# Tuning a nanobody against the kinase ThiD

The target was hydroxymethylpyrimidine/phosphomethylpyrimidine kinase (ThiD) from *Aquifex aeolicus*, and the binder was a 118-residue nanobody. Structures and outcomes were computed rather than measured, with each effect drawn from comparing predicted interfaces.

Target sequence: MIALSIAGFDNSGGAGTLADIRTFKHFGIYGVAVITALAVQNTQKVYEVFPIPPDVVKEELKAIFEDFPIKGVKIGMLANKEIAEVVYETLKSKKTNFIVLDPVFRSKSGRELLSEEGVEFLKSEFIKIVDLITPNVPEAEILCGEEIKSLEDVKNCAQKIYSLGAKSVLIKGGHLKGNYAIDILYDGKSFYEFKAPKIAGKTPRGTGCVYSSAILANYLRHKDLIKAIKTAKDFITEAIKNSKKLGKGYEIMDF

Starting design: EVQLVESGGRLVRTGGSLRLSCAASGSRFSDYAMGWFRQAPGKEREVVALIHRSGGETWHADFVKGRFTISRDNAKNTVYLQMNSLKPEDTAVYYCAADSMGLFVDYWGQGTQVTVSS

Structure prediction before any mutation:
Amino acid sequence: MIALSIAGFDNSGGAGTLADIRTFKHFGIYGVAVITALAVQNTQKVYEVFPIPPDVVKEELKAIFEDFPIKGVKIGMLANKEIAEVVYETLKSKKTNFIVLDPVFRSKSGRELLSEEGVEFLKSEFIKIVDLITPNVPEAEILCGEEIKSLEDVKNCAQKIYSLGAKSVLIKGGHLKGNYAIDILYDGKSFYEFKAPKIAGKTPRGTGCVYSSAILANYLRHKDLIKAIKTAKDFITEAIKNSKKLGKGYEIMDF
Amino acid sequence: EVQLVESGGRLVRTGGSLRLSCAASGSRFSDYAMGWFRQAPGKEREVVALIHRSGGETWHADFVKGRFTISRDNAKNTVYLQMNSLKPEDTAVYYCAADSMGLFVDYWGQGTQVTVSS
């Protein structure tokens, strides 16, 4: 079973392709990568992000797909519209089992990680080939065009994102329920709630990347999206709890 | 990066009131759900109140229900905790926290001490 990570390279190892591959390996999935950008960073700061030339991304994709039987794809940072187009054109012609998109638009510090034109392309075209999109609340608001102030808004926004063409939508957060971290899945028919205890006192890097990659890995193992999300939610909750301060800044999930 | 600085913690008599403030610096304050947590000596840190990034939905722990109110002002990058009818059991260090994913807290303040005397 082989999965492809299409994401930025976080040279600190906490997020991006390195975190994705580590997550795949943890669940017994062989991971391969296509790098969309080089992020010069450590656990304290993102200094610069250098998009990979789109023609090079295209050659990375060609080299991987001509050699490996890719069963699942996890997509993270795309950097710009041109890279998003190359990825989209390649994937829409391929027969993979499952495509997970983590719609990374901005970094924690607010740095743009996909241009406005790229976001527009994602909403109008790219989303149509996506089996699962996993936005947090700010990302979901960008995708659905509305503010989320309540659980009802989360559900309405999930339905709007589904209508753009994604086969399923997992909105992370967006419903406050005390000691619980709650995510809402809309699969085109029903809403599902996934909850786990909140972990206080930890601020690890890369939780979105690890969560989305764990969902993909477990979907490939079980062929059951509900079970995959539940397993991944429990995993990410434990990984956050056990995260370590390996540098001077944010913790890293060491698994 | 977001930096969180709490203020307003002090000594207060039982039955008194106090308002805590948490000023956020850095970008994207409006992207985070905010919360107040507390830690009494020898106890684990516990959630007191939470507020959605927009200020719409709030949640309060049962042990402060009807006494404490969380609010936020996104224009001023500030979150507040109005604490009424204070009890000695409310004595703790109070921490402001920011959360973007609902899985965990992304940023923590350094805390402000609230002491409630009998």

Numbering runs sequentially along each chain and follows no antibody scheme.

In the starting model, the binder's CDR3 laid L103 against target Y211 and K233, and F104 against target T203, P204, T207 and I240. Binder D99 and D106 formed salt bridges with target K198 and K108, respectively. In CDR2, R53 paired with target E141 and H52 rested on target K149 and G174. Each variant was built on the best design so far, called the working design.

## 1. R28Q and V105L

Were the binder to take on R28Q and V105L, the predicted result would be essentially no change in binding. In CDR1, R28 had touched target G110 while lying near the like charge of target R106. In CDR3, V105 had only grazed the target. Glutamine might have eased the repulsion, but the variant could not be placed reliably enough to tell. The starting design was kept.

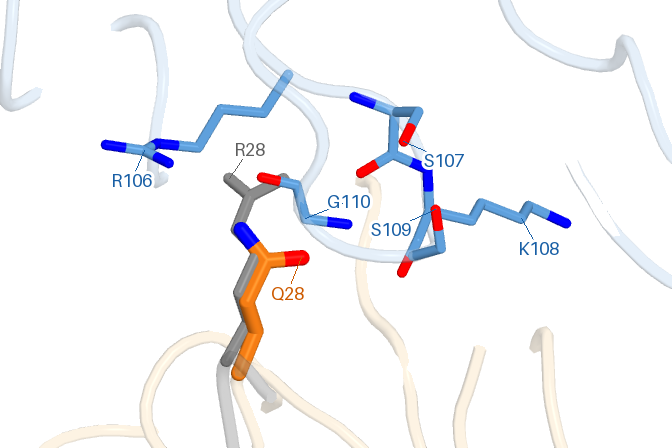
R28Q beside target R106 to G110, with the old side chain gray, the new one orange and target residues blue. Only one of the repeated predictions is pictured each time, with dashes for its possible hydrogen bonds; some don't hold up in repeat predictions, and the text doesn't count them.

## 2. M101D

The predicted change in binding for M101D was a decrease. This CDR3 methionine had leaned on target K172, and with aspartate the model found no dependable pose. A nearby lysine does not guarantee a salt bridge, and aspartate may have been too short to reach a partner. M101 stayed.

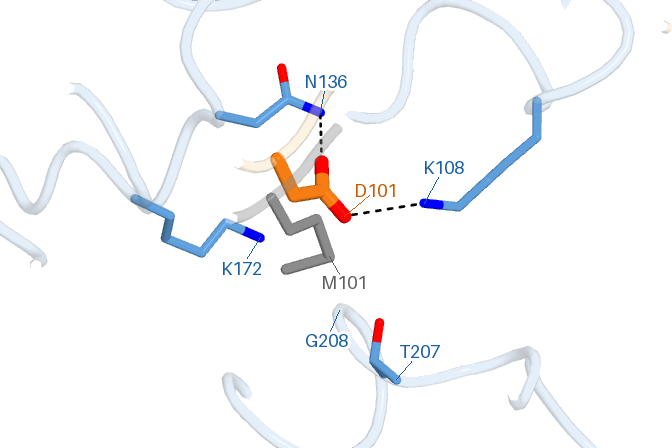
M101D with target K108, N136, K172, T207 and G208.

## 3. M101E and L103F

Compared with the working design, the binder carrying M101E and L103F showed a large gain in predicted affinity. E101 traded methionine's contact with target K172 for a hydrogen bond to the backbone of target G174. Further along CDR3, where leucine had met target Y211 and K233, F103 nestled among target T207, Y211, I236 and I240 and made a main-chain hydrogen bond with target I199.

The ring plausibly filled this largely nonpolar patch better, while glutamate offered more reach than aspartate. This variant alone could not divide the credit. Both substitutions were carried forward.

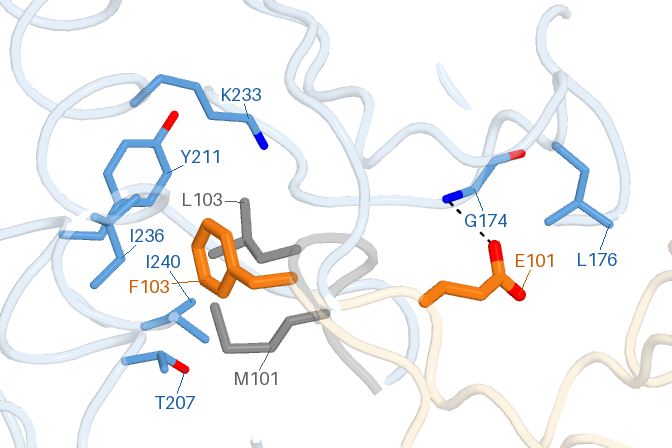
L103F and M101E with target residues including G174, T207, Y211, I236 and I240.

## 4. H52F

For this binder, H52F was predicted to be roughly neutral. In CDR2, H52 had lain against target K149, S150 and L176 and hydrogen-bonded to the K149 backbone. Phenylalanine kept that packing and added target I148, but could not make the bond. Gain and loss may have cancelled, and the working design was unchanged.

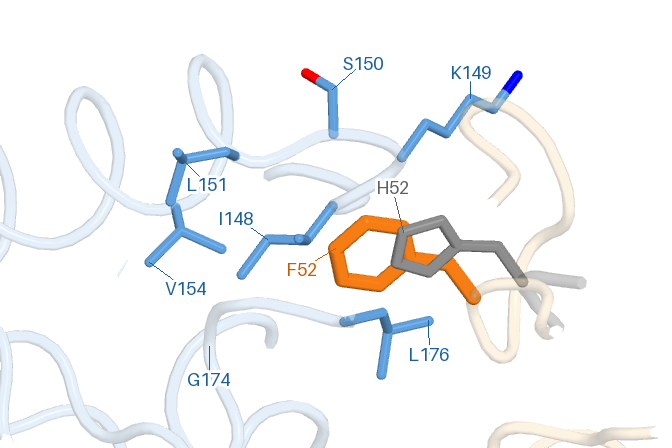
H52F with target I148 to L151, V154, G174 and L176.

## 5. E101S

Benchmarked against the working design, the E101S variant ranked lower for predicted binding. Glutamate's hydrogen bond to the backbone of target G174 disappeared, and serine found no lasting partner. This suggested that E101 contributed in its own right and, together with the aspartate result, that short side chains suited this position poorly. E101 was retained.

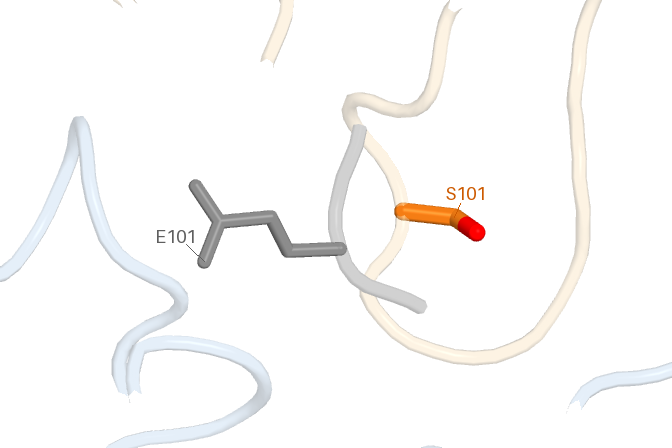
E101S, with the old binder laid onto the new pose and no target residue near enough to draw.

## 6. W59A

Were the binder to take on W59A, the modelled result would probably be a loss of binding. The CDR2 tryptophan had covered target K177 and G178, whereas alanine touched target L176. Binder H52 and E57 also lost packing against target K149 and S150, respectively. The broad indole may have helped seat CDR2, and it was kept.

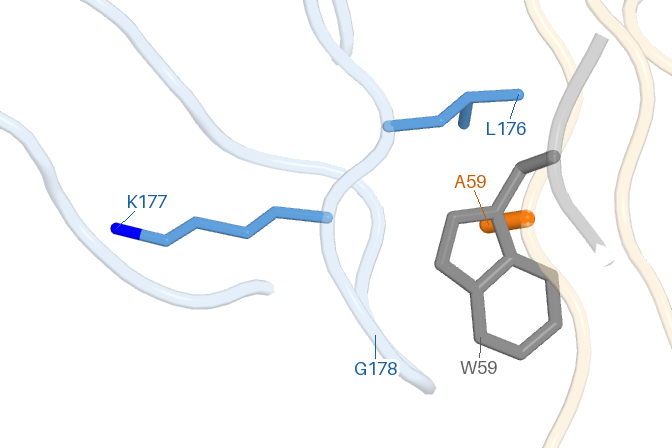
W59A with target L176, K177 and G178.

## 7. H52Y

For H52Y, the computed change in binding was an increase. Like phenylalanine, tyrosine contacted target I148, K149, S150 and L176. It also replaced histidine's hydrogen bond to target K149 with bonds to the backbone of target L151 and G174.

Tyrosine differs from phenylalanine only by a hydroxyl, so the site appeared to reward a ring that could also satisfy backbone polar groups. H52Y joined the working design.

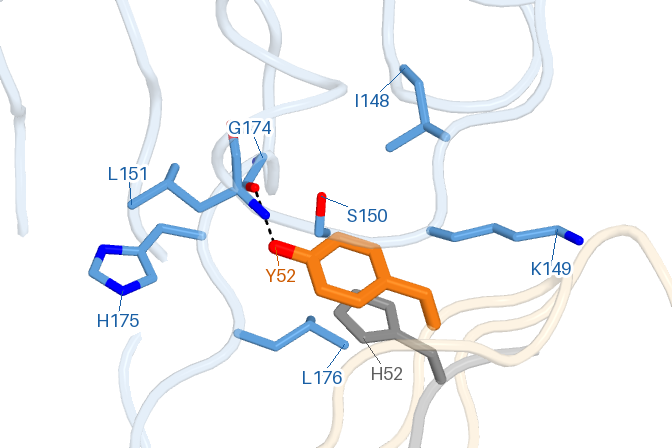
H52Y with target I148 to L151 and G174 to L176.

## 8. G55W and V105E

Relative to the working design, the binder carrying G55W and V105E showed a large loss of predicted affinity. G55 in CDR2 had just brushed target K149, and V105 had skimmed target K198, I199 and T203. The variant's pose was too uncertain for contacts to explain the loss. Replacing glycine may have strained the loop, or the new charge may have been poorly accommodated. Neither substitution was kept.

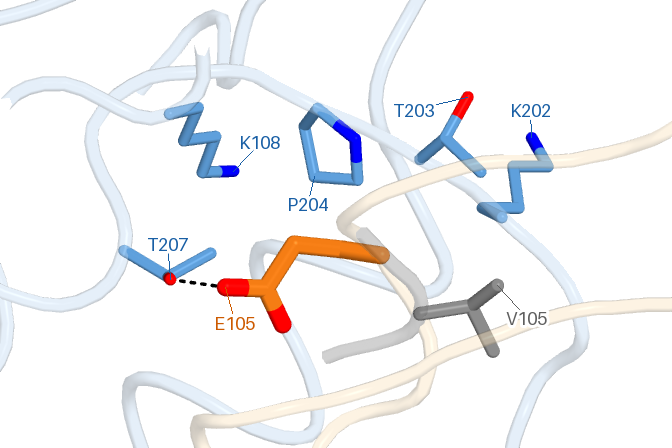
V105E, with the old binder laid onto the new pose, beside target K108, K202, T203, P204 and T207.

## 9. D99S and F103V

For this binder, D99S with F103V was predicted to hinder binding severely. Serine gave up the salt bridge to target K198 and made no steady contact in return. Valine touched target A181 in place of target T207, Y211, I236 and I240, and the main-chain bond to target I199 vanished. Two apparent CDR3 anchors went at once, so their separate costs remained unknown. D99 and F103 stayed.

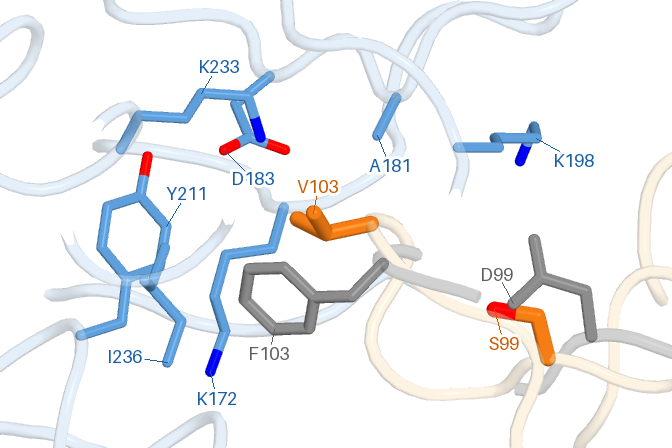
F103V and D99S with target residues including A181, K198, Y211 and I236.

## 10. W59Q and V105L

Set against the working design, the variant with W59Q and V105L ranked lower for predicted binding. Like alanine before it, Q59 left target K177 and G178 for L176. L105 reached target K198, while binder F103 and F104 lost contacts with target I199. The resemblance to W59A made the missing tryptophan a plausible cause, though not an isolated one. Both substitutions were dropped.

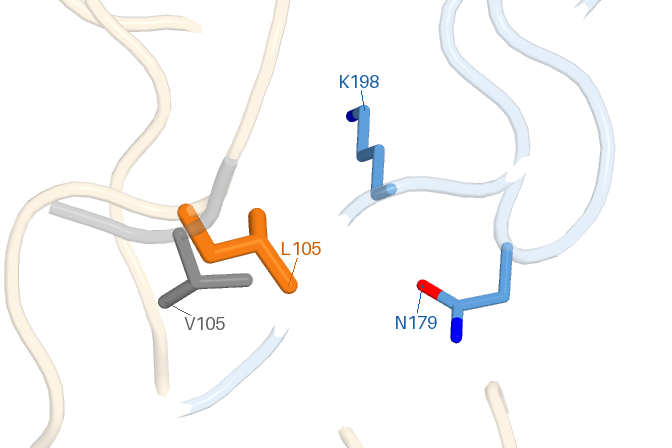
V105L with target N179 and K198.

## 11. S100Y and V105F

Were the binder to take on S100Y and V105F, the expected result would be improved binding. Both CDR3 positions had made only glancing contact, S100 with target N136 and V105 around target K198. Now Y100 rested on target P138 and F105 on target K198.

Aromatic faces sit well against proline rings and the hydrocarbon stem of lysine. That packing may have outweighed the contacts that binder F103 and F104 again lost with target I199. The pair was carried forward, with neither substitution tested alone.

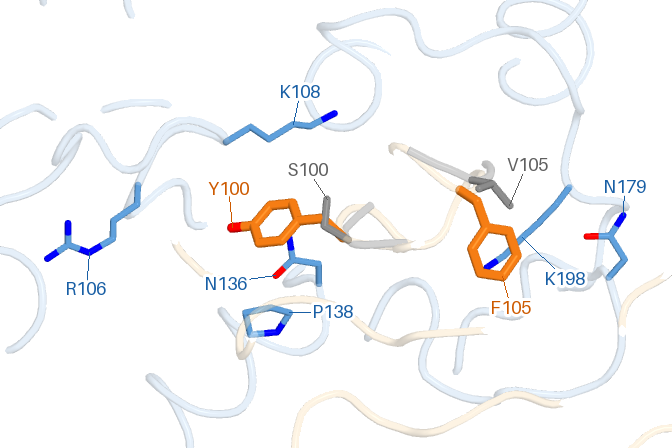
V105F and S100Y with target residues including N136, P138, N179 and K198.

## 12. R28Q and W59Y

The modelled change in binding for R28Q with W59Y was a decrease. By now R28 lay against target R106 and G110 and hydrogen-bonded to the backbone of target S107 and K108. Glutamine kept those bonds and added one to target G110, but lost the R106 contact. Y59 still covered target K177 and G178, although binder V47 and L50 each lost a contact with that loop. With so much preserved, the contacts gave no clear explanation. The variant was set aside.

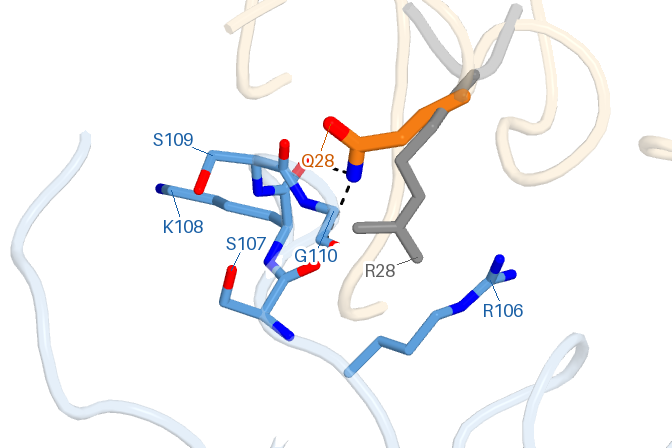
R28Q with target R106, S107, K108, S109 and G110.

## 13. S54R and D106W

In comparison with the working design, the binder carrying S54R and D106W showed a loss of predicted affinity. In CDR2, S54 had touched target E147 and K149, and arginine added salt bridges to target E141 and E147. However, neighboring binder R53 lost its packing against target E141. In CDR3, W106 exchanged aspartate's salt bridge with target K108 for a hydrogen bond to target N179 and contact with target K198.

Losing the K108 pairing, or crowding two arginines together, may have cost more than the new contacts returned. Neither substitution was adopted.

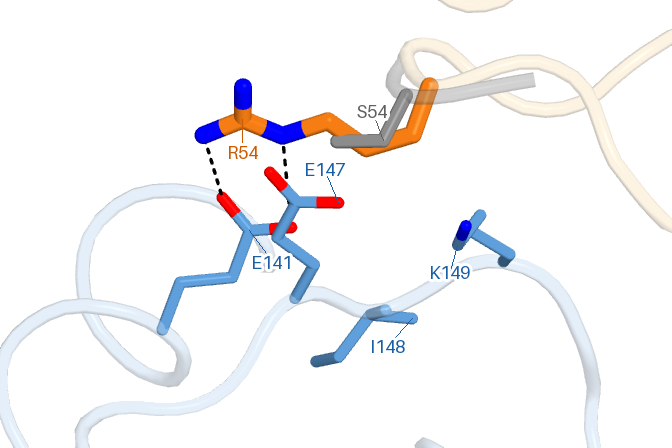
S54R with target E141, E147, I148 and K149.

## 14. R28Y and Y32Q

For this binder, the CDR1 pair R28Y and Y32Q was predicted to hinder binding. Y28 still lay against target R106 and G110 but lacked arginine's hydrogen bonds to the target backbone. Y32 had hardly reached target K108, whereas Q32 bonded to the backbone of target V137 and G173. Meanwhile binder A33, V47 and L50 lost contacts along target L176 to N179, so the new bonds may have come with a poorer overall fit. The working design stood.

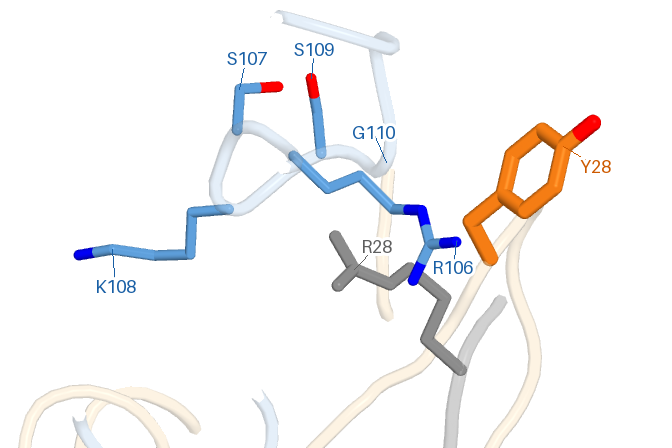
R28Y with target R106 to G110.

## The resulting design

The best design overall carried H52Y, S100Y, M101E, L103F and V105F. It ranked far above the start for predicted binding, and its interface was modelled with confidence.

Final sequence: EVQLVESGGRLVRTGGSLRLSCAASGSRFSDYAMGWFRQAPGKEREVVALIYRSGGETWHADFVKGRFTISRDNAKNTVYLQMNSLKPEDTAVYYCAADYEGFFFDYWGQGTQVTVSS

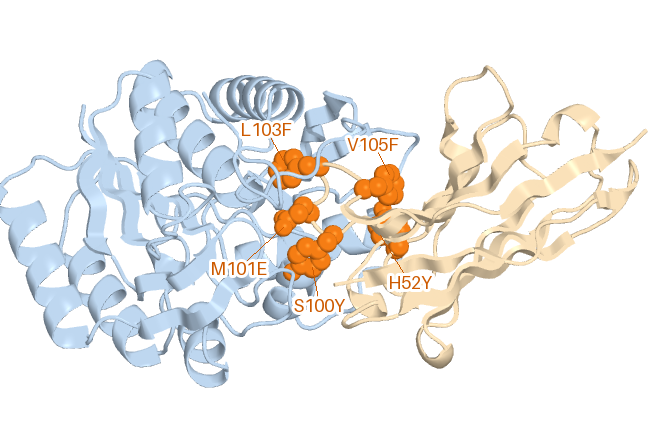
The whole final complex, with the target pale blue, the binder pale orange and side chains that differ from the start as orange spheres.

## What this target wants from a binder

The predictions favored an aromatic CDR3, with F103 against target Y211, I236 and I240, and F104 alongside on target P204 and T207. Binder Y100 and F105 were favored as a pair, covering target P138 and K198. Binder D99 and D106 supplied acidic partners for target K198 and K108, though neither was changed alone. At binder position 101, glutamate outranked serine, although its hydrogen bond was not evident in the final model.

In CDR2, the predictions favored tyrosine at 52, for packing combined with backbone hydrogen bonds, and probably tryptophan at 59, over target K177 and G178. In CDR1, no variant replacing R28 ranked higher.

The models argued against short side chains at binder position 101, against shrinking D99 and F103 together, and against combining G55W with V105E. New salt bridges and hydrogen bonds did not ensure better predicted binding when established contacts were lost along the way.